The target is a putative signal protein with an HD-GYP domain, from Gammaproteobacteria.

Target sequence, possibly one domain of the full protein: MRRLGIYPVGSLVRLESQKLAVVIEQSPDSLLKPRVRVFYSAKLRSHVLVQDIDLSRPDCQDRIAQMESPTDWGFRDLEKLWLP

Starting nanobody, with residues numbered sequentially along the chain: EVQLQESGGGLVQAGGSLRLSCAASGRTSITSAMGWFRQAPGKEREFVAEIFWSVGTTYYADSVKGRFTISRDNAKNTVYLQMNSLKPEDTAVYYCAARRRYSNGEYYWGQGTQVTVSS

In silico complex, binder last:
């Protein structure tokens, strides 16, 4: 029952820092803090240099604020960010 | 192709209000959101506000939160920006923008409308 509210790999998420990212790897010990790949700033409405962030690291202060819809944001081909 | 036409700009004293309108025409079904950006002389264009079509979610730049309200007409294809408590630093050309579906986050742009706030 616990840990059922996970963010699946491939999900588009908005971080509290107002970055948009895709989930690239789940963390078995921290289901709400996966590894994510940042590619866009919602604050600036522009793409940013791709950066991977492991939200489960103890020194990470960022976290997922909510899931986002790729259709709403007009993104396509997001699978390129998380598929091998 | 989507065309965007802004209106409602003008000269207003500080503390005053203006309401901007943006009418969209053409293939509006290929848009997912509309909003406003602004550009002051010598500065980069900056985000102001956006409203998404699916559930009507709105987003605002920090500099305008609590003073500006974005809304849309349910008859469709028109968005409004109600600008209250205007300050001289709000002086800019305001551009309507429509977020393109399937575009990697790109916009269609209007030609802009001037807003000038005098002290």
């Amino acid at each position: 029952m616990r840990r059922l509210g996970i963010y699946p790999v491939g999900s588009l998420v908005r971080l509290e820092s107002q970055k948009l990212a895709v989930v690239i790897e789940q963390s078995p010990d921290s289901l709400l803090k996966p590894r994510v790949r940042v590619f866009y700033s919602a604050k600036l409405r522009s793409h940013v240099l791709v950066q991977d962030i492991d939200l489960s690291r103890p020194d990470c202060q960022d976290r997922i604020a909510q899931m986002e819809s790729p259709t709403d944001w007009g993104f396509r081909d997001l699978e390129k960010l998380w598929l091998p | 192709e989507v065309q965007l036409q802004e209106s409602g700009g003008g000269l207003v004293q500080a503390g005053g209000s203006l309401r901007l309108s943006c009418a969209a025409s053409g293939r509006t079904s290929i848009t997912s959101a509309m909003g406003w950006f602004r550009q002051a002389p010598g500065k980069e264009r900056e985000f102001v506000a956006e409203i998404f079509w699916s559930v009507g979610t709105t987003y605002y730049a920090d500099s305008v939160k609590g003073r500006f309200t974005i809304s849309r007409d349910n008859a469709k294809n028109t968005v409004y920006l109600q600008m209250n408590s205007l300050k001289p630093e709000d002086t800019a050309v305001y551009y309507c923008a429509a977020r393109r579906r399937y575009s990697n986050g790109e916009y269609y742009w209007g030609q802009g409308t001037q807003v000038t706030v005098s002290s």

The structures and binding effects described here were all computed, not measured, and only experiments could confirm them.

The first mutant changed two binder residues at once, Y59A in CDR2 and G105L in CDR3. Where they were made together, the binder's predicted affinity fell a long way. In the template, the Y59 side chain hydrogen-bonded to the target's E68 and packed against its W73, while the backbone of G105 paired with the backbone of G74. The mutant could not be modelled with confidence, so its new contacts can't be read. Alanine is too small to replace tyrosine's ring, and leucine adds bulk where there was none, but the pair doesn't show which mattered. The starting design remained the template.

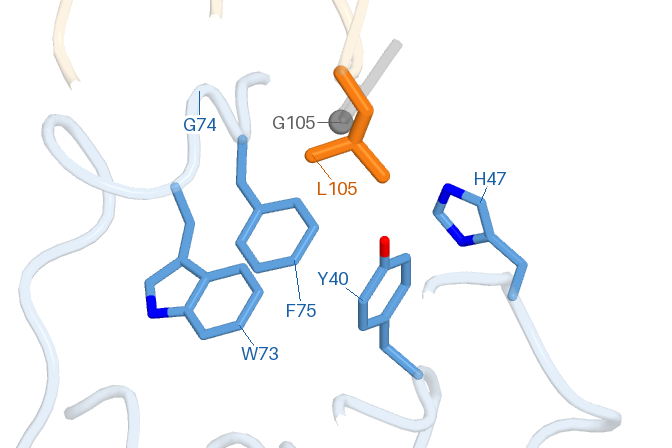
Close-up of G105L, with the old side chain in gray, the new one in orange, and target residues Y40, H47, W73, G74 and F75 in blue. Here and below, any dashes link polar atoms that lie close in one sampled model; the text follows the consensus of the predictions, so the two can differ.

The second mutant carried one substitution in CDR3, N104S, and it made predicted binding no different. N104 had used its backbone twice, hydrogen-bonding to the target's H47 and to the backbone of G74. S104 kept the bond to H47 and lost the one to G74. The surviving contact came from the backbone, which may be why a smaller polar side chain was tolerated. The template did not change.

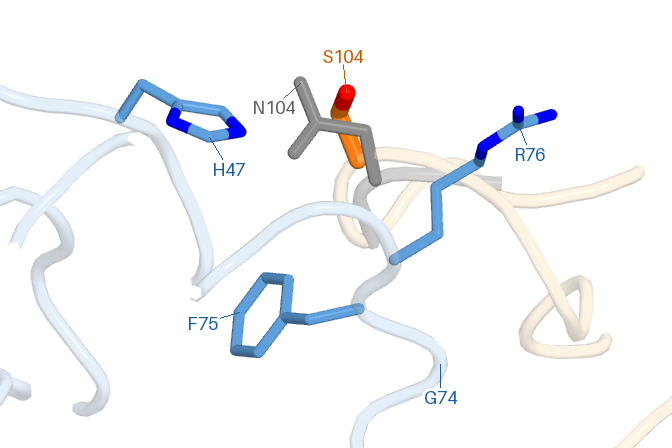
Close-up of N104S near target residues H47, G74, F75 and R76.

Next came S54D in CDR2 together with G105K in CDR3. The pair yielded a binder predicted to grip the target far less firmly than the template. S54 had hydrogen-bonded to the target's D72, and G105 had paired with G74 through its backbone. No reliable model of the mutant emerged. Aspartate at 54 would set a negative charge near the negative D72, a plausible source of trouble, but the lysine at 105 could be just as much to blame. The starting design was kept.

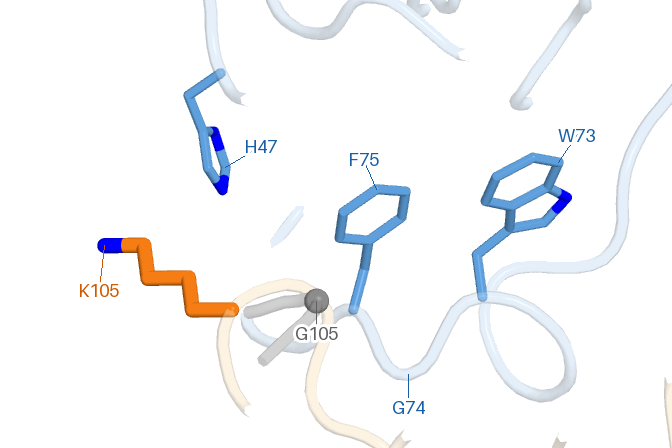
Close-up of G105K, with the mutant laid onto the earlier design's pose, near target residues H47, W73, G74 and F75.

Position 104 was then tested again, this time with N104K, and the predicted affinity was flagged as flat. The contacts changed just as they had with serine: the backbone bond to H47 stayed, and the one to G74 went. Lysine is longer than asparagine and positively charged, so the model seems to allow considerable variety in this side chain. The template stayed as it was.

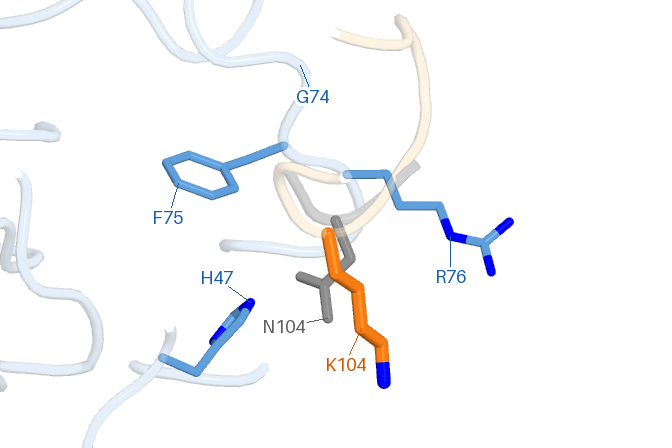
Close-up of N104K near target residues H47, G74, F75 and R76.

The following mutant tested S103D, one residue earlier in CDR3. Where this substitution was made, the binder's predicted affinity was preserved. S103 had shared a backbone-to-backbone hydrogen bond with G74 of the target, and D103 kept only a marginal contact there. Losing that bond carried no visible cost in the prediction, perhaps because neighboring CDR3 residues also held G74. The starting design was still the template.

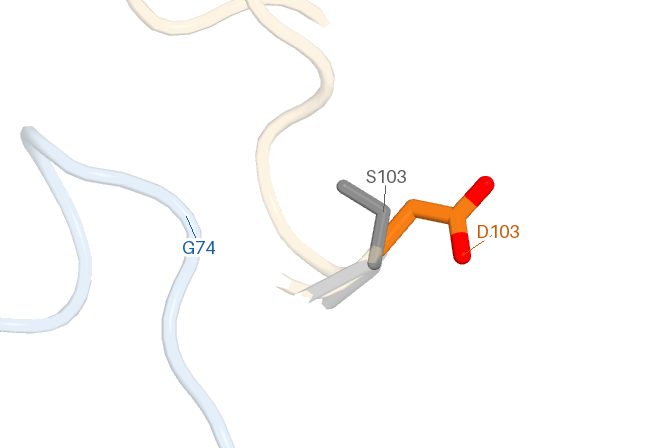
Close-up of S103D near target residue G74.

S103D then reappeared alongside S54N in CDR2, and the two together made predicted binding far weaker. In place of S54's hydrogen bond to D72, N54 made only a slight contact. D103 again brushed G74, and the binder's Y102 gained packing against R76. Since S103D alone had been predicted neutral on this same template, suspicion falls on S54N, or on the combination. Asparagine is polar like serine but larger, so size may be what this spot resists. The mutant was not carried forward.

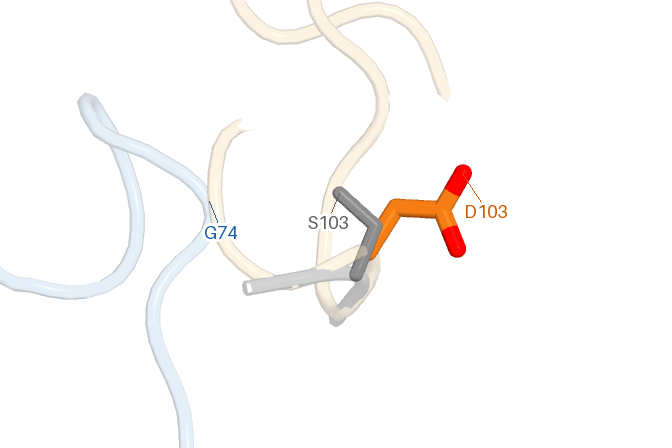
Close-up of S103D, from the mutant that also carried S54N, near target residue G74.

Another CDR3 pair followed, Y102E with N104S. It yielded a binder predicted to grip the target more firmly than the template, and it became the new template. Y102 had paired with G74 through its backbone, while E102 made only slight contacts with G74 and R76. S104 kept its backbone bond to H47, as before. N104S alone had been predicted neutral, so Y102E, or the pairing, probably accounts for the gain. A negative charge near the positive R76 is a reasonable explanation, though the model showed no salt bridge.

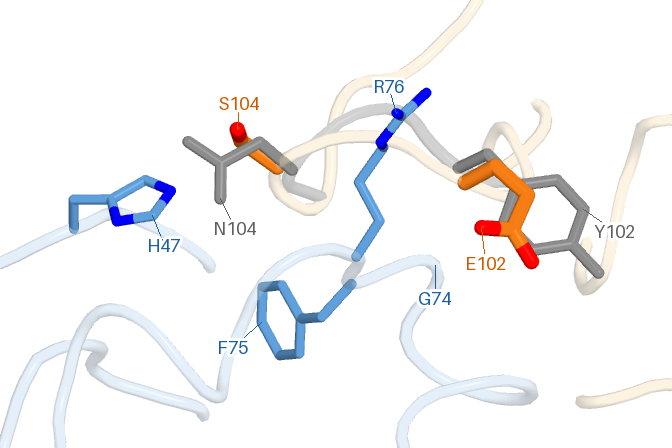
Close-up of Y102E and N104S near target residues H47, G74, F75 and R76.

On this new template, S32F in CDR1 was tried, and the flag on predicted affinity pointed steeply down. The small S32 had packed against the target's D72, with its side chain hydrogen-bonded to that residue's backbone. Phenylalanine cannot make such a bond and is far bulkier, which probably made it a poor fit. The mutant's own contacts couldn't be modelled with confidence. The template, with E102 and S104, was retained.

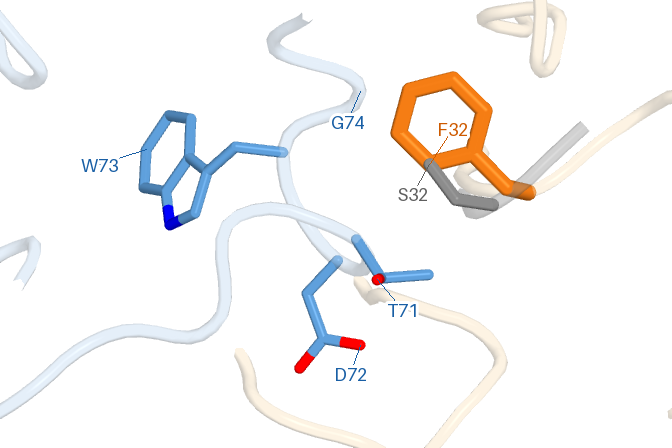
Close-up of S32F near target residues T71, D72, W73 and G74.

Position 59 in CDR2 came up again with Y59W. Where this substitution was made, the binder's predicted affinity climbed, and the mutant became the new template. Y59 had hydrogen-bonded to E68 and packed on W73. W59 gave up the hydrogen bond but packed across R14, R45 and W73 of the target. The likeliest reason is tryptophan's larger aromatic surface, which can stack on another ring and also lie against arginine side chains.

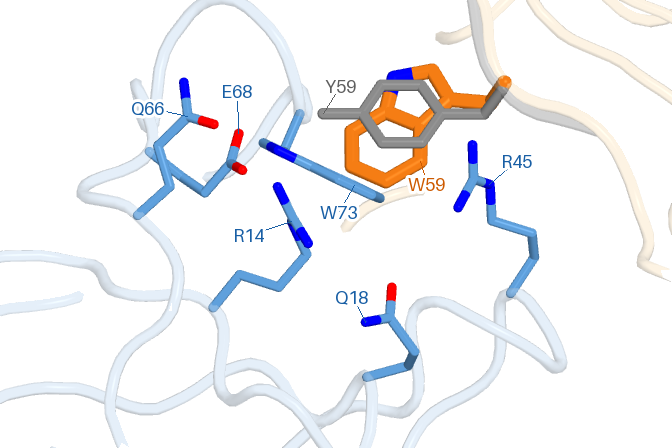
Close-up of Y59W near target residues R14, Q18, R45, Q66, E68 and W73.

S104K and G105L were then combined in CDR3, and together they made predicted binding much weaker. S104 had held H47 through its backbone, and G105 had sat lightly against Y40, W73, G74 and F75. Neither new residue could be placed reliably. Lysine at 104 had been predicted harmless on the starting design, which hints that leucine's bulk at 105 was the problem, but the template had since changed and the pair doesn't settle it. The W59 design was kept.

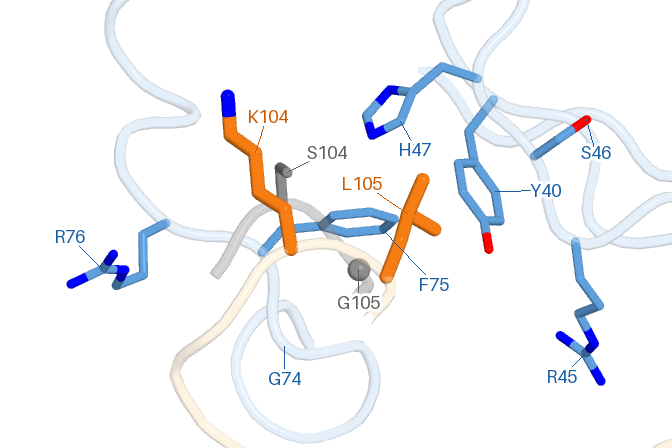
Close-up of S104K and G105L near target residues Y40, R45, S46, H47, G74, F75 and R76.

F52I, in CDR2, was made alone. It yielded a binder predicted to grip the target much less firmly than the template. F52 had packed on D72 and W73, whereas I52 packed on W73 and G74, and the whole pose shifted. S32 lost its contacts with D72, and S54 lost its hydrogen bond there. W59 gained a bond to the backbone of D72, G105 gained a backbone bond to H47, and R101 ended up near the like-charged R76. Isoleucine is greasy but has no aromatic ring, which may be what W73 called for. The template was unchanged.

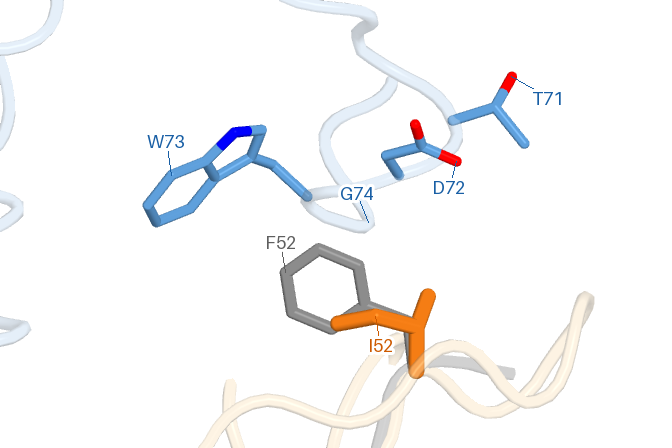
Close-up of F52I, with the old binder laid onto the new pose, near target residues T71, D72, W73 and G74.

R100S and E102Q, both in CDR3, were tried together, and the predicted affinity was flagged sharply down. R100 had only grazed G74, and S100 did the same. Q102 packed on R76, where E102 had made slight contact. Around them, S103 lost its hydrogen bonds to G74 and R76, while R99 gained one to the backbone of D72, S104 paired with G74, and R101 packed on T71. Each substitution removed a charge, and the pair can't show which loss counted. The template stood.

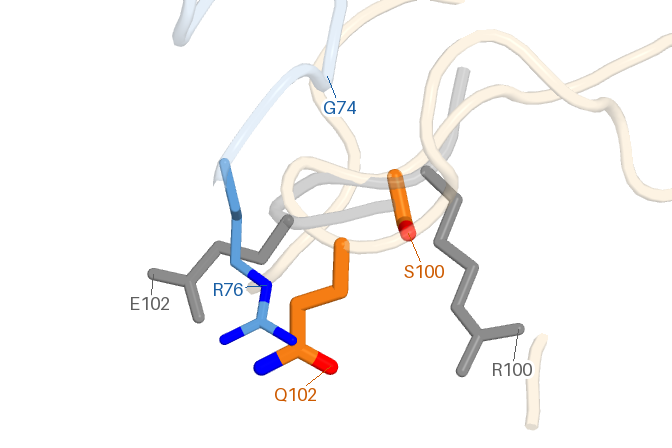
Close-up of R100S and E102Q near target residues G74 and R76.

Two CDR2 substitutions came next, E50Y and F52H. Where both were made, the binder's predicted affinity slipped badly. E50 had formed a salt bridge with the target's R45, which an uncharged tyrosine cannot do. F52 had packed on D72 and W73, and histidine is a smaller, more polar ring. The model could not settle on a pose, so the two effects remain tangled, although F52I had already been predicted harmful by itself. The template was kept.

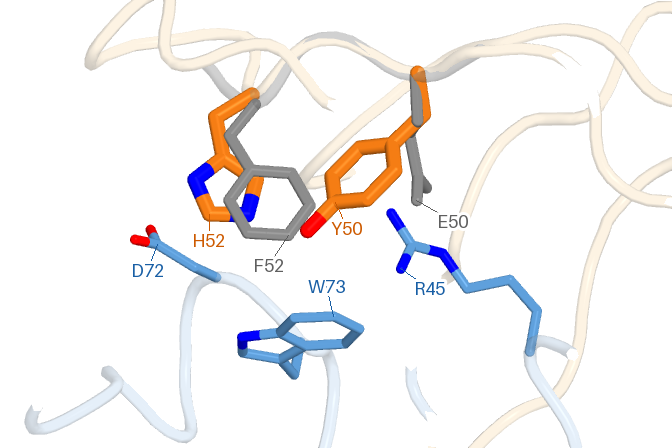
Close-up of E50Y and F52H, with the mutant laid onto the earlier design's pose, near target residues R45, D72 and W73.

E102D swapped one acid for another in CDR3, and it made predicted binding far weaker. D102 still touched G74 and R76 only lightly, just as E102 had, so the contacts don't explain the drop. Aspartate has the same charge on a shorter side chain, which suggests that reach matters here as well as charge. E102 stayed in the template.

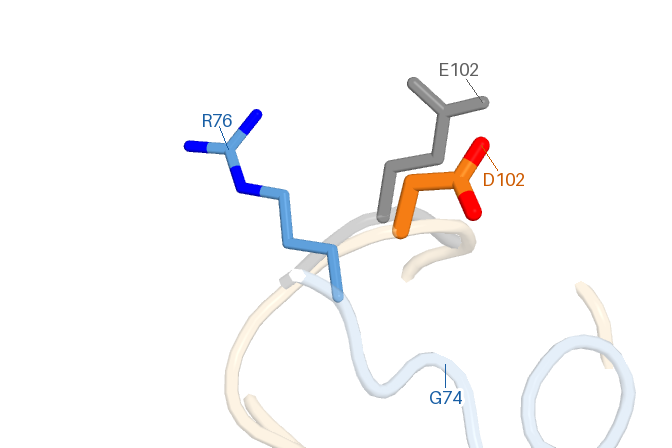
Close-up of E102D near target residues G74 and R76.

The next mutant joined E50M in CDR2 to S103D in CDR3. The result was a binder predicted to hold the target much less firmly than the template. E50's salt bridge with R45 was again at stake, since methionine has no charge to offer. S103 now paired through its backbone with G74 and R76, and its side chain bonded to the backbone of G74. No dependable pose was found. S103D had been predicted neutral on the starting design, but S103 made fewer bonds there, so the blame can't be assigned. The template held.

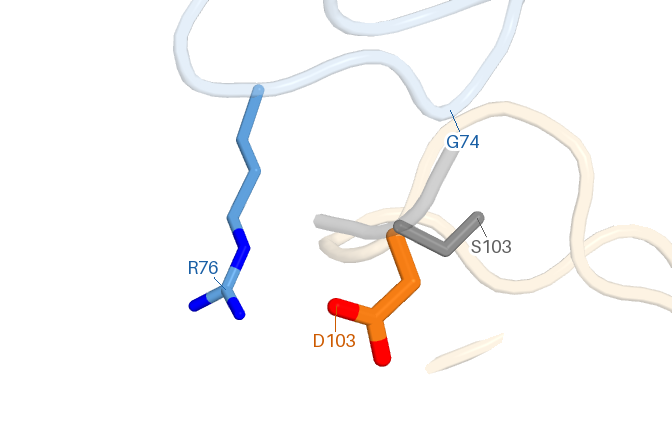
Close-up of S103D, with the mutant laid onto the earlier design's pose, near target residues G74 and R76.

S32A returned to CDR1 with a minimal change, and the predicted affinity flag again read strongly down. A32 only skimmed D72, W73 and G74, without S32's hydrogen bond to the backbone of D72. S54 also lost its bond to D72, and S103 lost its side-chain bond to G74, though E102 gained a backbone pairing there. Alanine is close to serine in size but lacks the hydroxyl, so that polar group seems to matter. S32 was retained.

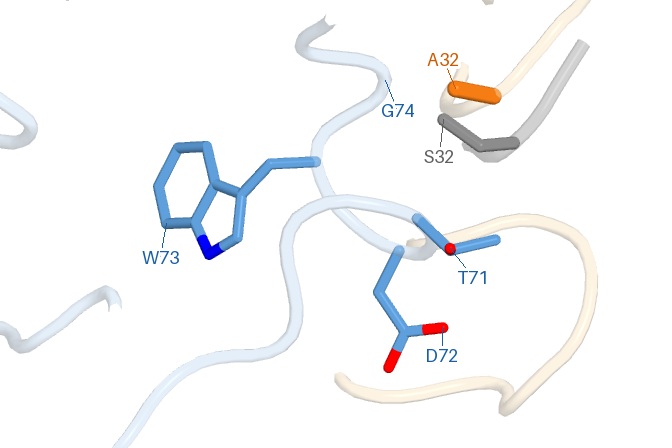
Close-up of S32A near target residues T71, D72, W73 and G74.

S32G and F52R were then made together, and where both were present the binder's predicted affinity dropped heavily. Glycine offers no side chain to bond to D72. Arginine at 52 could in principle attract the negative D72, but it gives up the aromatic ring that had packed against W73. The mutant had no trustworthy pose, and the pair doesn't separate the two effects. The template was not replaced.

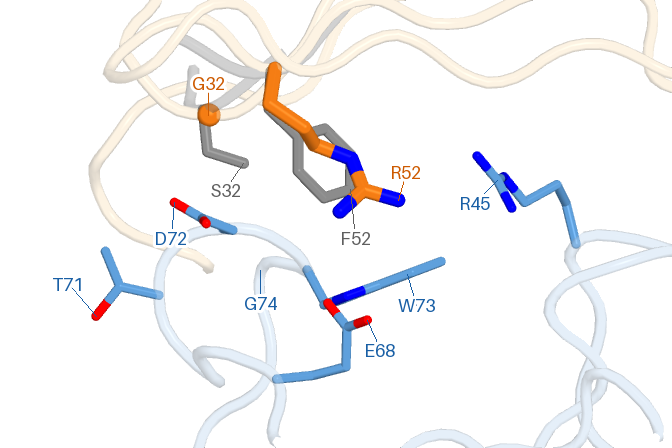
Close-up of S32G and F52R, with the mutant laid onto the earlier design's pose, near target residues R45, E68, T71, D72, W73 and G74.

The last mutant, R101E in CDR3, made predicted binding much weaker. R101 had only grazed T71 and G74, and E101 couldn't be placed with confidence. The substitution reverses a charge, but such slight contacts don't explain so large a drop. The template survived unchanged.

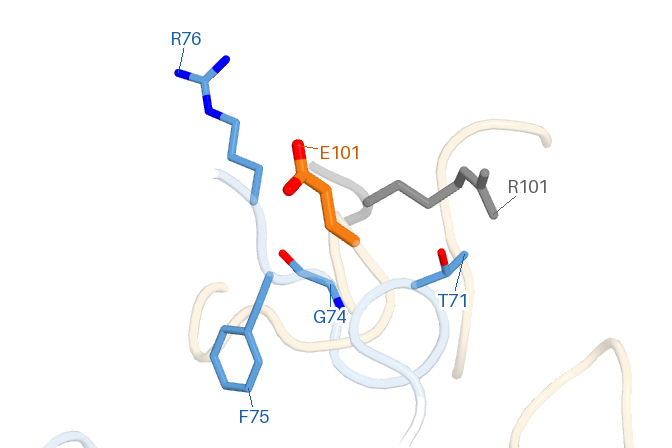
Close-up of R101E, with the mutant laid onto the earlier design's pose, near target residues T71, G74, F75 and R76.

The best design overall was therefore the Y59W mutant, which also carried Y102E and N104S and was predicted to bind better than the starting nanobody.

Final sequence: EVQLQESGGGLVQAGGSLRLSCAASGRTSITSAMGWFRQAPGKEREFVAEIFWSVGTTWYADSVKGRFTISRDNAKNTVYLQMNSLKPEDTAVYYCAARRRESSGEYYWGQGTQVTVSS

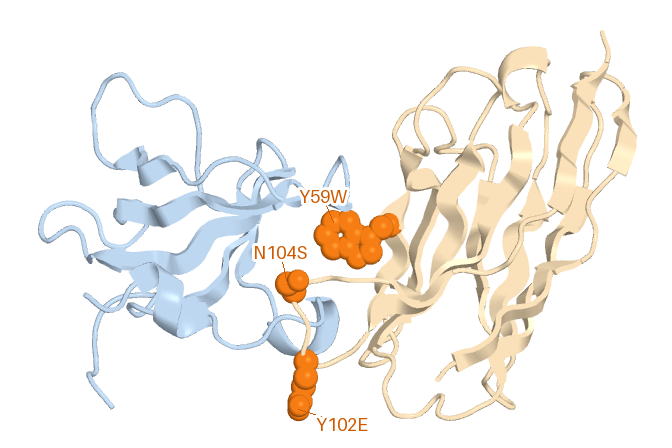
The whole final complex, with the target in pale blue, the binder in pale orange, and the side chains that differ from the start as orange spheres.

What this target seems to want, as far as the predictions go, is a binder that reads three neighboring features. Around W73 and R45, they favor broad aromatic surface: tryptophan at 59 and phenylalanine at 52. The hydrogen bond from Y59 to E68 proved expendable once tryptophan was there. At 52, isoleucine was predicted harmful alone, and histidine and arginine each failed in a pair. An acid at 50 suits the positive R45, and both mutants without it were predicted much weaker, though each carried a second change.

At D72, the predictions favor small side chains that can hydrogen-bond. Serine at 32 outdid both phenylalanine and alanine, so neither bulk nor a missing hydroxyl was tolerated. Serine at 54 also looks worth keeping, though its replacements were only tried in pairs.

Along G74 and R76, glutamate is favored at 102, and even aspartate was predicted to be a poor substitute. Glycine is the cautious choice at 105, since every mutant with a larger residue there fell sharply, always with a partner. R101 is best left alone, for reasons the contacts don't reveal. Position 104 looks the most forgiving, with asparagine, serine and lysine predicted equivalent on the starting design. Aspartate at 103 was tolerated there too, but that freedom may not extend to the final design, where S103 makes more bonds.